The target is the nickel superoxide dismutase of Colwellia.

Target sequence: MLYNLIAKLDKKLNFPVVMAHCDIPCKIYDPISAQIAALTMIRMVDLLNELKAKPSLTLDEQAQFLRLVNQKEKHGLKVKEEINIIWGDYIKAPQLSQYPELHDLVHGIMLASSQAKQHISRDAALTLLQQVNRFAEIFWATKQVTTFTAVCPYPPAEVLVYPKLQP

Starting binder sequence: GEEEEIIAELNALFLEEYEELEEEYEETGDEDEYFEEVEELLKNQMYRIRYEIARLESGGNDEAAAAVMAAMLAAHQ

The predicted pose of the binder on its target:
Amino acid sequence: MLYNLIAKLDKKLNFPVVMAHCDIPCKIYDPISAQIAALTMIRMVDLLNELKAKPSLTLDEQAQFLRLVNQKEKHGLKVKEEINIIWGDYIKAPQLSQYPELHDLVHGIMLASSQAKQHISRDAALTLLQQVNRFAEIFWATKQVTTFTAVCPYPPAEVLVYPKLQP
Amino acid sequence: GEEEEIIAELNALFLEEYEELEEEYEETGDEDEYFEEVEELLKNQMYRIRYEIARLESGGNDEAAAAVMAAMLAAHQ
Repeated sequence: MLYNLIAKLDKKLNFPVVMAHCDIPCKIYDPISAQIAALTMIRMVDLLNELKAKPSLTLDEQAQFLRLVNQKEKHGLKVKEEINIIWGDYIKAPQLSQYPELHDLVHGIMLASSQAKQHISRDAALTLLQQVNRFAEIFWATKQVTTFTAVCPYPPAEVLVYPKLQP
Repeated sequence: GEEEEIIAELNALFLEEYEELEEEYEETGDEDEYFEEVEELLKNQMYRIRYEIARLESGGNDEAAAAVMAAMLAAHQ
């Protein structure tokens, strides 16, 4: 039963205590925040398109439109920031030798993020998510972790890449 | 199989919690709070999926899965 699963998970994950007992400097890189930000930009585009479909907008709806545009731009910057951290700090000669396309992929993500920020375009935001998912696939592969995909139920119900973690 | 069933159950629970956040957003109109809460919920969902797959990969060993998750979630300096 799902309830029992969640209760069991909550008991087993003592996150703050485990974090406090790490005696070795830990550099943890994870594409999860970039993936979430890109997925959320698609949701913002869908909401913006709902407003655009109306014959006219009230002042409150116009304000909502502007807040959504601002949020979408912030999330596009978040994608760039999170990808740049991994690309600049984790990706070095061994990863580049194994995946020589990495610089082109990262530059493509920067361009796709700019397109998704600057336009109310579901295709632009989806392209960004797909490239970030490919980056996540490569990231986990460089750590010798295989990946799988699953549809996220969060509208817009798009596919995310997940690591298949093993003990 | 078993992985798909577990993911489907976690997604169903996520949708129940997400619908509450959607109703709050319709009531308040607060995009900042809505997206912050949805992003936290989504991040937790992704970690739960990672955990359950790690548990299955370890033959149902909860402690091994928790150790893998804890190592992955350790804060960057």

All structures and binding effects here are computed predictions, not laboratory measurements.

Trial 1. Could F35H+E39Q+L42Q+K43F cost the binder some of its grip on the target?

Prediction: Yes, the grip loosens greatly, so the starting design remains the baseline. In binder helix 2, Phe35 lies against target Thr40, Met44 and Leu68, whereas histidine reaches only Met44. Replacing binder Leu42 with glutamine gives up target Ile36 and Leu39. Making these nonpolar contacts polar probably costs more than the new contacts of binder Gln39 and Phe43 repay.

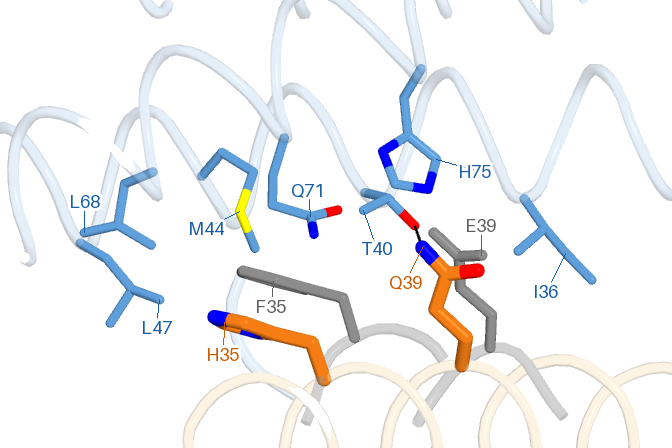
F35H+E39Q near target Thr40, Met44, Leu68 and His75, with old side chains gray, new ones orange and target residues blue. Only one of the repeated predictions is pictured each time, with dashes for its possible hydrogen bonds; some don't hold up in repeat predictions, and the text doesn't count them.

Trial 2. Is R50H+Y51F+A75F expected to enhance or reduce affinity?

Prediction: It is expected to reduce affinity sharply. Binder Arg50, in helix 2, forms a salt bridge with target Asp30, which the shorter, mostly neutral histidine loses. Binder Phe51 trades target Leu13 for Leu9, Phe75 finds no lasting partner, and the binder shifts. Losing Asp30 is a plausible cause, though the mutations are not tested separately.

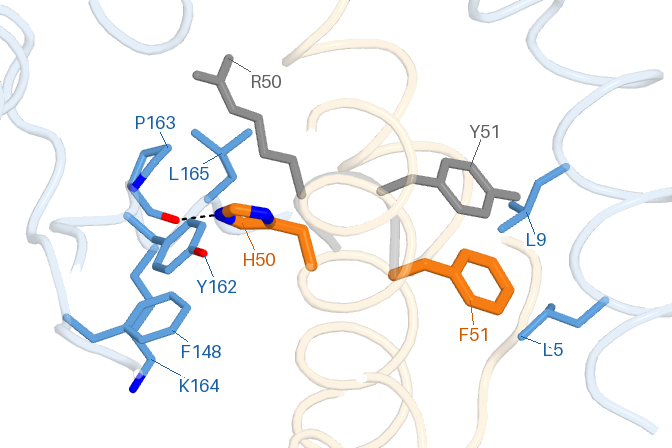
R50H+Y51F beside target Leu9, Tyr162, Pro163 and Leu165.

Trial 3. How does the E31M+R50Y+E57Q variant bind compared with the baseline?

Prediction: It binds about as well and is not adopted. Binder Tyr50 replaces the salt bridge to target Asp30 with a hydrogen bond and adds contact with Tyr162. Also in helix 2, Met31 exchanges a salt bridge to target Arg67 for packing, while Gln57 loses a hydrogen bond to target Gln166. Gains and losses may cancel.

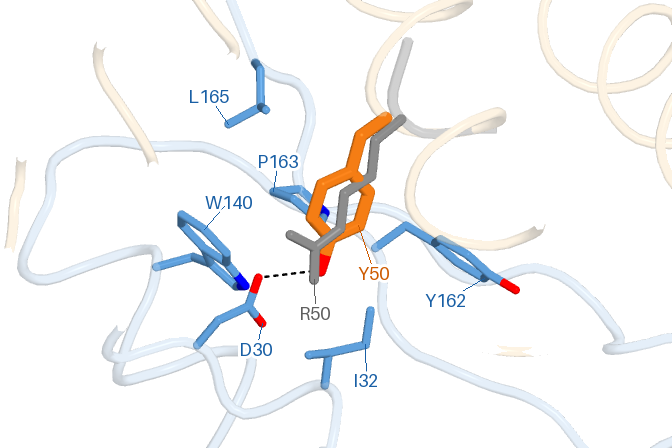
R50Y among target Asp30, Tyr162, Pro163 and Leu165.

Trial 4. Could G29Y+L42K+A66L+A70K loosen the binder's hold?

Prediction: Yes, by a wide margin. Binder Lys42 loses leucine's contact with target Leu39 and brings a charge beside Ile36 and Tyr154. The binder shifts, and its Tyr18 parts from target Arg43 and Tyr154. Of the other new side chains, only Leu66 finds a steady partner, target Lys12. Together with trial 1, this suggests that position 42 should stay nonpolar.

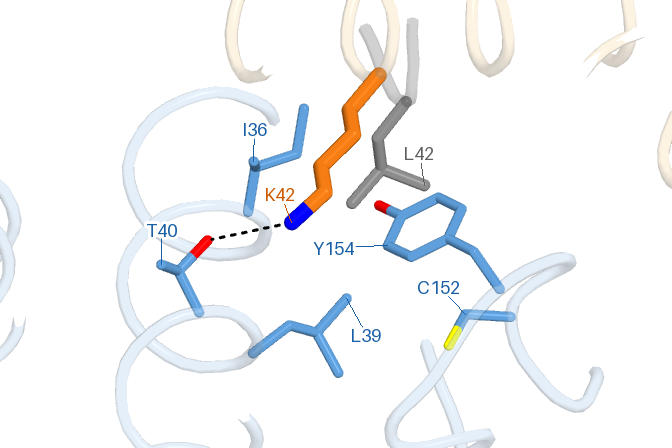
L42K next to target Ile36, Leu39 and Tyr154.

Trial 5. Should E31M+I53Y+M72Y raise or lower affinity?

Prediction: It should raise affinity, and this variant becomes the baseline. In a shifted pose, Tyr72 of binder helix 3 keeps target Trp140 and adds Leu165, as a broad aromatic ring can. Binder Met31 rests along target Arg67, Leu68 and Gln71, while Tyr53 keeps target Lys164 but loses Phe148. E31M also appears in the neutral trial 3, which hints that the tyrosines contribute without proving it.

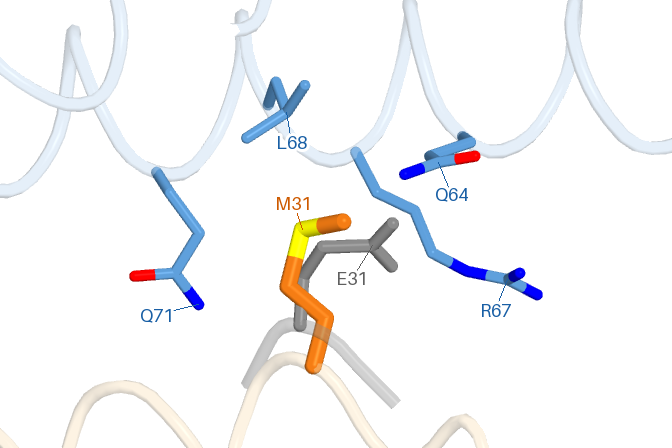
E31M with target Gln64, Arg67, Leu68 and Gln71.

Trial 6. How does F14L+V38I+R48I+S58K compare with the new baseline?

Prediction: It binds far more weakly. Binder Phe14, in helix 1, covers target Pro153 and Tyr154, and binder Val38 also meets Tyr154; their replacements only graze these residues. Binder Ile48 reaches target Phe15 but forfeits arginine's salt bridge to Asp10. These losses may outweigh the closer contact between binder Lys58 and target Pro167.

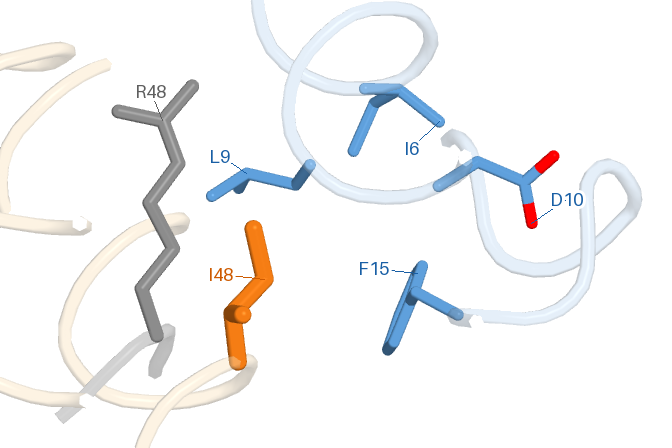
R48I near target Ile6, Leu9, Asp10 and Phe15.

Trial 7. Could Y18E+R48Y+I49K+R50E cost the binder some grip?

Prediction: Yes, a great deal. The binder settles in a different pose, with its new charges paired to target Glu73, Lys74, Lys80 and Lys117. In the baseline, binder Tyr18 and Ile49 lie on aromatic and proline surfaces, and Arg50 pairs with target Asp30. Charging the first two and facing Asp30 with another acid probably makes the original site unfavorable.

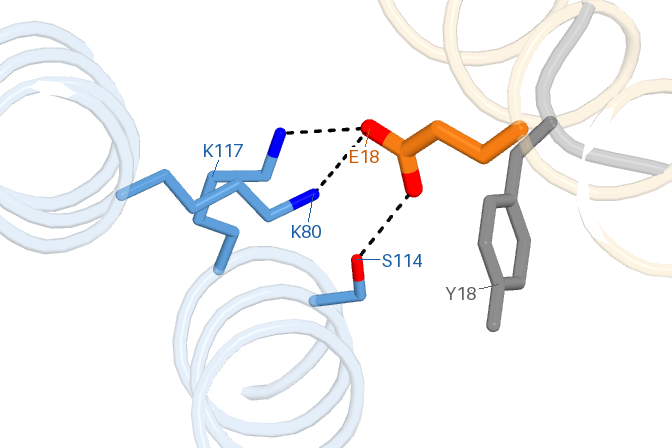
Y18E with target Lys80, Ser114 and Lys117, the old binder overlaid on the new pose.

Trial 8. Is R50Y+Y51F+E57A+A75D expected to enhance or reduce affinity?

Prediction: It is expected to enhance affinity, and all four mutations enter the baseline. Asp75, in the binder's tail, gains a salt bridge to target Lys143. Binder Tyr50 hydrogen-bonds to target Asp30 while lying against Tyr162, Pro163 and Leu165, so it suits both the polar and nonpolar parts of this site. Binder Phe51 sits more fully on target Leu9, and Ala57 still touches target Gln166 without the hydrogen bond. No single mutation can take the credit.

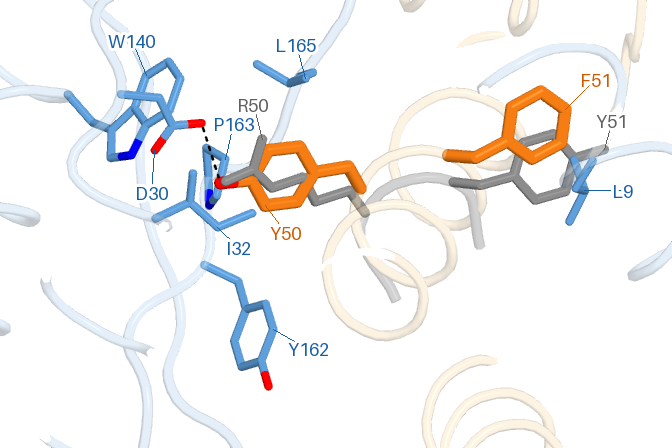
R50Y+Y51F beside target Leu9, Asp30, Tyr162 and Leu165.

Trial 9. How does the E23A+Q45H+M46A+V68I variant bind relative to this baseline?

Prediction: It binds more tightly and is carried forward. Binder His45 meets target Pro153, where glutamine had no steady contact. Its neighbor Ala46 keeps target Ile32 and Tyr162 but releases Ile36 and Leu160. Binder Ile68 retains valine's partners, and Ala23 has none. Less bulk at 46 may let the helices settle differently, since binder Glu3 and Ile7 now reach target Lys164 and Phe148, respectively.

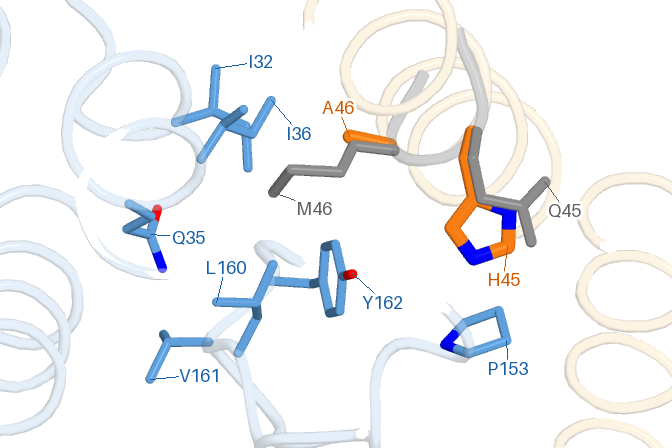
M46A+Q45H among target Ile32, Ile36, Pro153 and Tyr162.

Trial 10. Could Y18W+F51Y+M69E+D75P weaken the binder's hold?

Prediction: Yes, the hold weakens. Binder Pro75 touches target Met19 but cannot keep the salt bridge to Lys143, and binder Tyr51 leaves target Leu9. Binder Trp18 has the same partners as tyrosine, while Glu69 puts a charge against target Phe15. The pose shifts, and the contacts lost at 51 and 75 are plausible contributors.

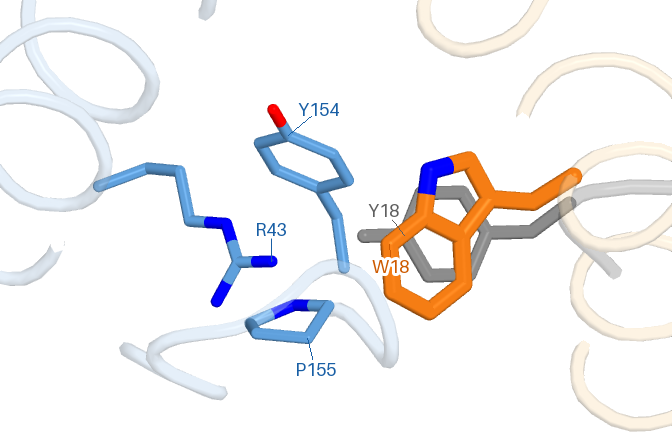
Y18W near target Arg43, Tyr154 and Pro155.

Trial 11. Should E9R+F14L+Y47F+Y72D raise or lower affinity?

Prediction: It should do neither, so the baseline stands. Binder Asp72 gives up target Asp30 and Trp140 but forms backbone-mediated hydrogen bonds with Lys143 and Gln166. Binder Arg9 loses target Leu2, Leu14 keeps only target Pro153, and position 47 stays marginal. New contacts in the shifted pose may compensate. The result also cautions against blaming F14L alone for trial 6.

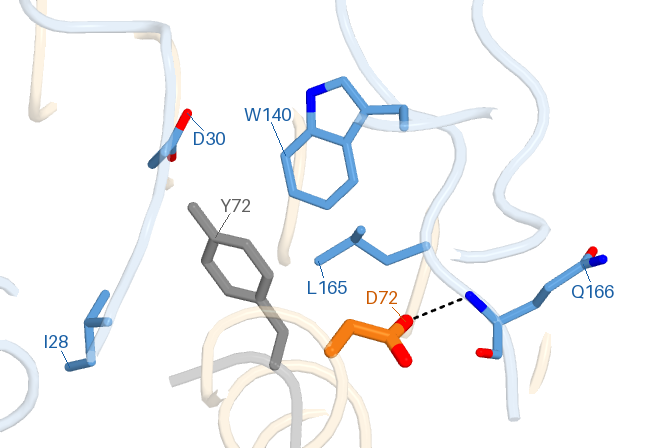
Y72D with target Asp30, Trp140, Leu165 and Gln166.

Trial 12. How does N11L+Y18F+D32E+A46G compare with the baseline?

Prediction: It binds far more weakly, and its placement is too uncertain for contacts to explain why. In the baseline, binder Asn11 and Tyr18 line the target's Pro153 to Pro155 loop, Asp32 hydrogen-bonds to target Gln71, and Ala46 meets target Ile32 and Tyr162. Glycine could destabilize helix 2, but that is conjecture.

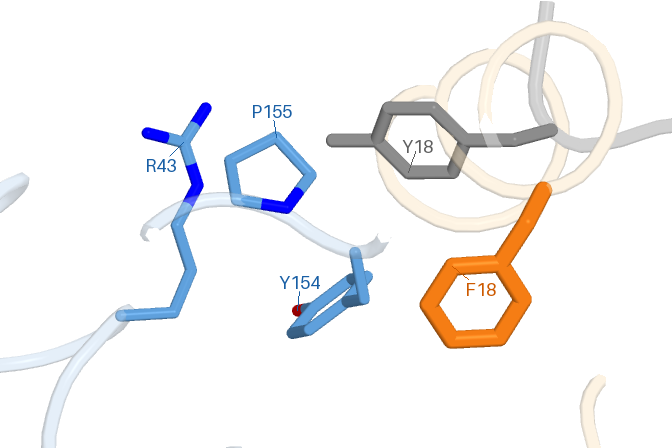
Y18F near target Arg43, Tyr154 and Pro155, the variant overlaid on the earlier design's pose.

Trial 13. Could R48E+A54I+D75N+Q77L cost the binder some grip?

Prediction: Yes, the grip loosens. Neutral Asn75 in the binder's tail touches target Ile28 instead of pairing with Lys143, and binder Glu48 loses target Ile6. In the shifted pose, binder Ile54 presses on target Leu165 and Leu77 has no lasting partner. As in trial 10, the missing salt bridge at 75 may matter.

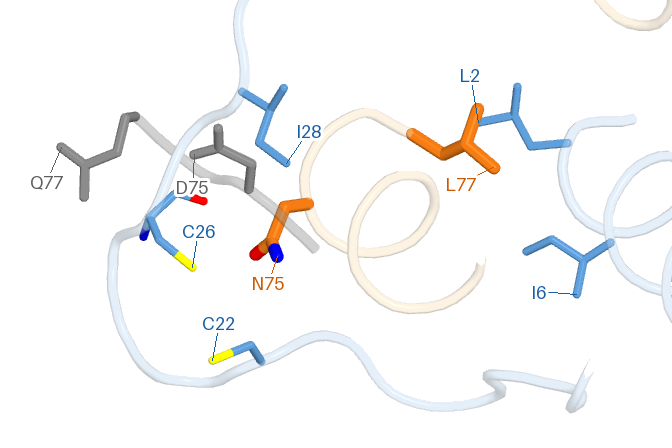
D75N+Q77L with target Cys22, Cys26 and Ile28, the old binder overlaid on the new pose.

Trial 14. Is H45F+Y50L+R55K+I68F expected to enhance or reduce affinity?

Prediction: It is expected to reduce affinity greatly. Binder Leu50 retains target Pro163 and Leu165 but has no hydroxyl for Asp30. Binder Phe68 loses target Gln166 and Pro167, and Lys55 loses target Leu5. Although binder Phe45 adds target Tyr162, the pose shifts and binder Phe14 and Leu15 come away from target Pro153. Both added bulk and the missing hydrogen bond may contribute.

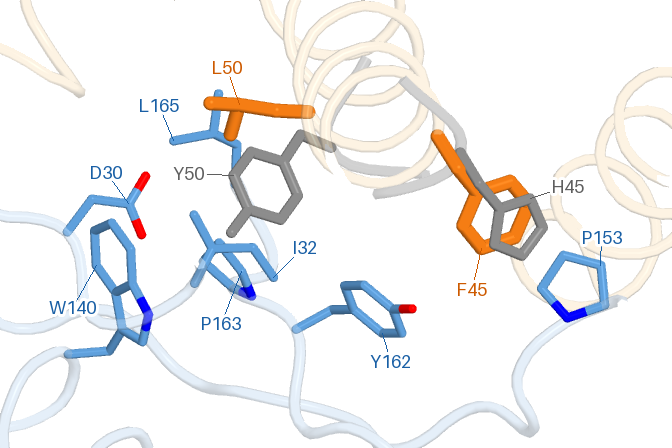
Y50L+H45F among target Asp30, Pro153, Tyr162 and Leu165.

Trial 15. How does the V38L+E39R+I49T+R55K variant bind compared with the baseline?

Prediction: It binds more weakly. Reversing the charge at binder position 39 removes a salt bridge to target Lys78, though arginine reaches Ile36 and His75. Binder Lys55 again loses target Leu5. Binder Leu38 and Thr49 keep the old partners, but small, polar threonine probably suits the rings of target Phe148 and Tyr162 less well than isoleucine.

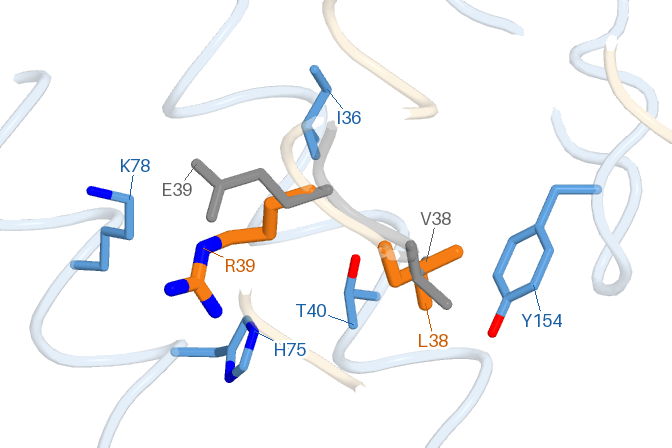
E39R+V38L beside target Ile36, His75, Lys78 and Tyr154.

The best design comes from trial 9 and carries E23A+E31M+Q45H+M46A+R50Y+Y51F+I53Y+E57A+V68I+M72Y+A75D. It is predicted to bind far better than the start, with a confidently modelled interface.

Final binder sequence: GEEEEIIAELNALFLEEYEELEAEYEETGDMDEYFEEVEELLKNHAYRIYFEYARLASGGNDEAAAAIMAAYLADHQ

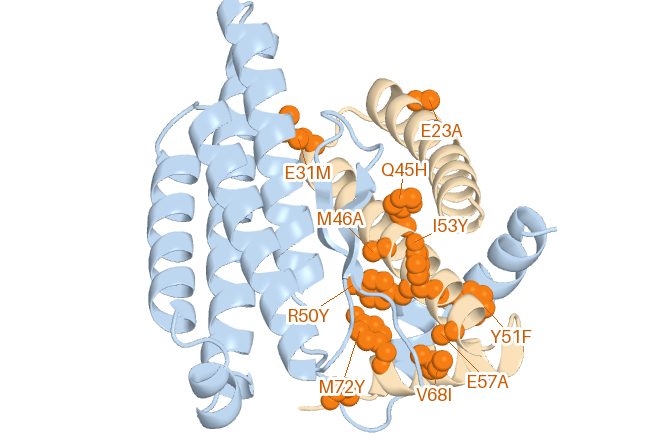
The final complex, with the target pale blue, the binder pale orange and side chains that differ from the start as orange spheres.

What do the predictions favor against this target? Because mutations come in groups, each preference is an inference. Binder helix 2 supplies a nonpolar core: Phe35 against target Thr40, Met44 and Leu68, Leu42 against target Ile36, Leu39 and Tyr154, and Ile49 against target Phe148 and Tyr162. In helix 1, Phe14 and Tyr18 cover the target's Pro153 to Pro155 loop, although leucine at 14 can be tolerated. Position 50 appears to need a side chain that both packs and bonds to target Asp30, as tyrosine and arginine do.

Around this core, the predictions favor binder acids at 39 and 75, facing target Lys78 and Lys143, along with histidine at 45, alanine at 46, phenylalanine at 51, isoleucine at 68 and arginines at 48 and 55. Tyrosine fits at 72 but seems replaceable. They argue against polar or charged replacements in the core, side chains at 50 that abandon Asp30, and mutations that remove the acids paired with those lysines.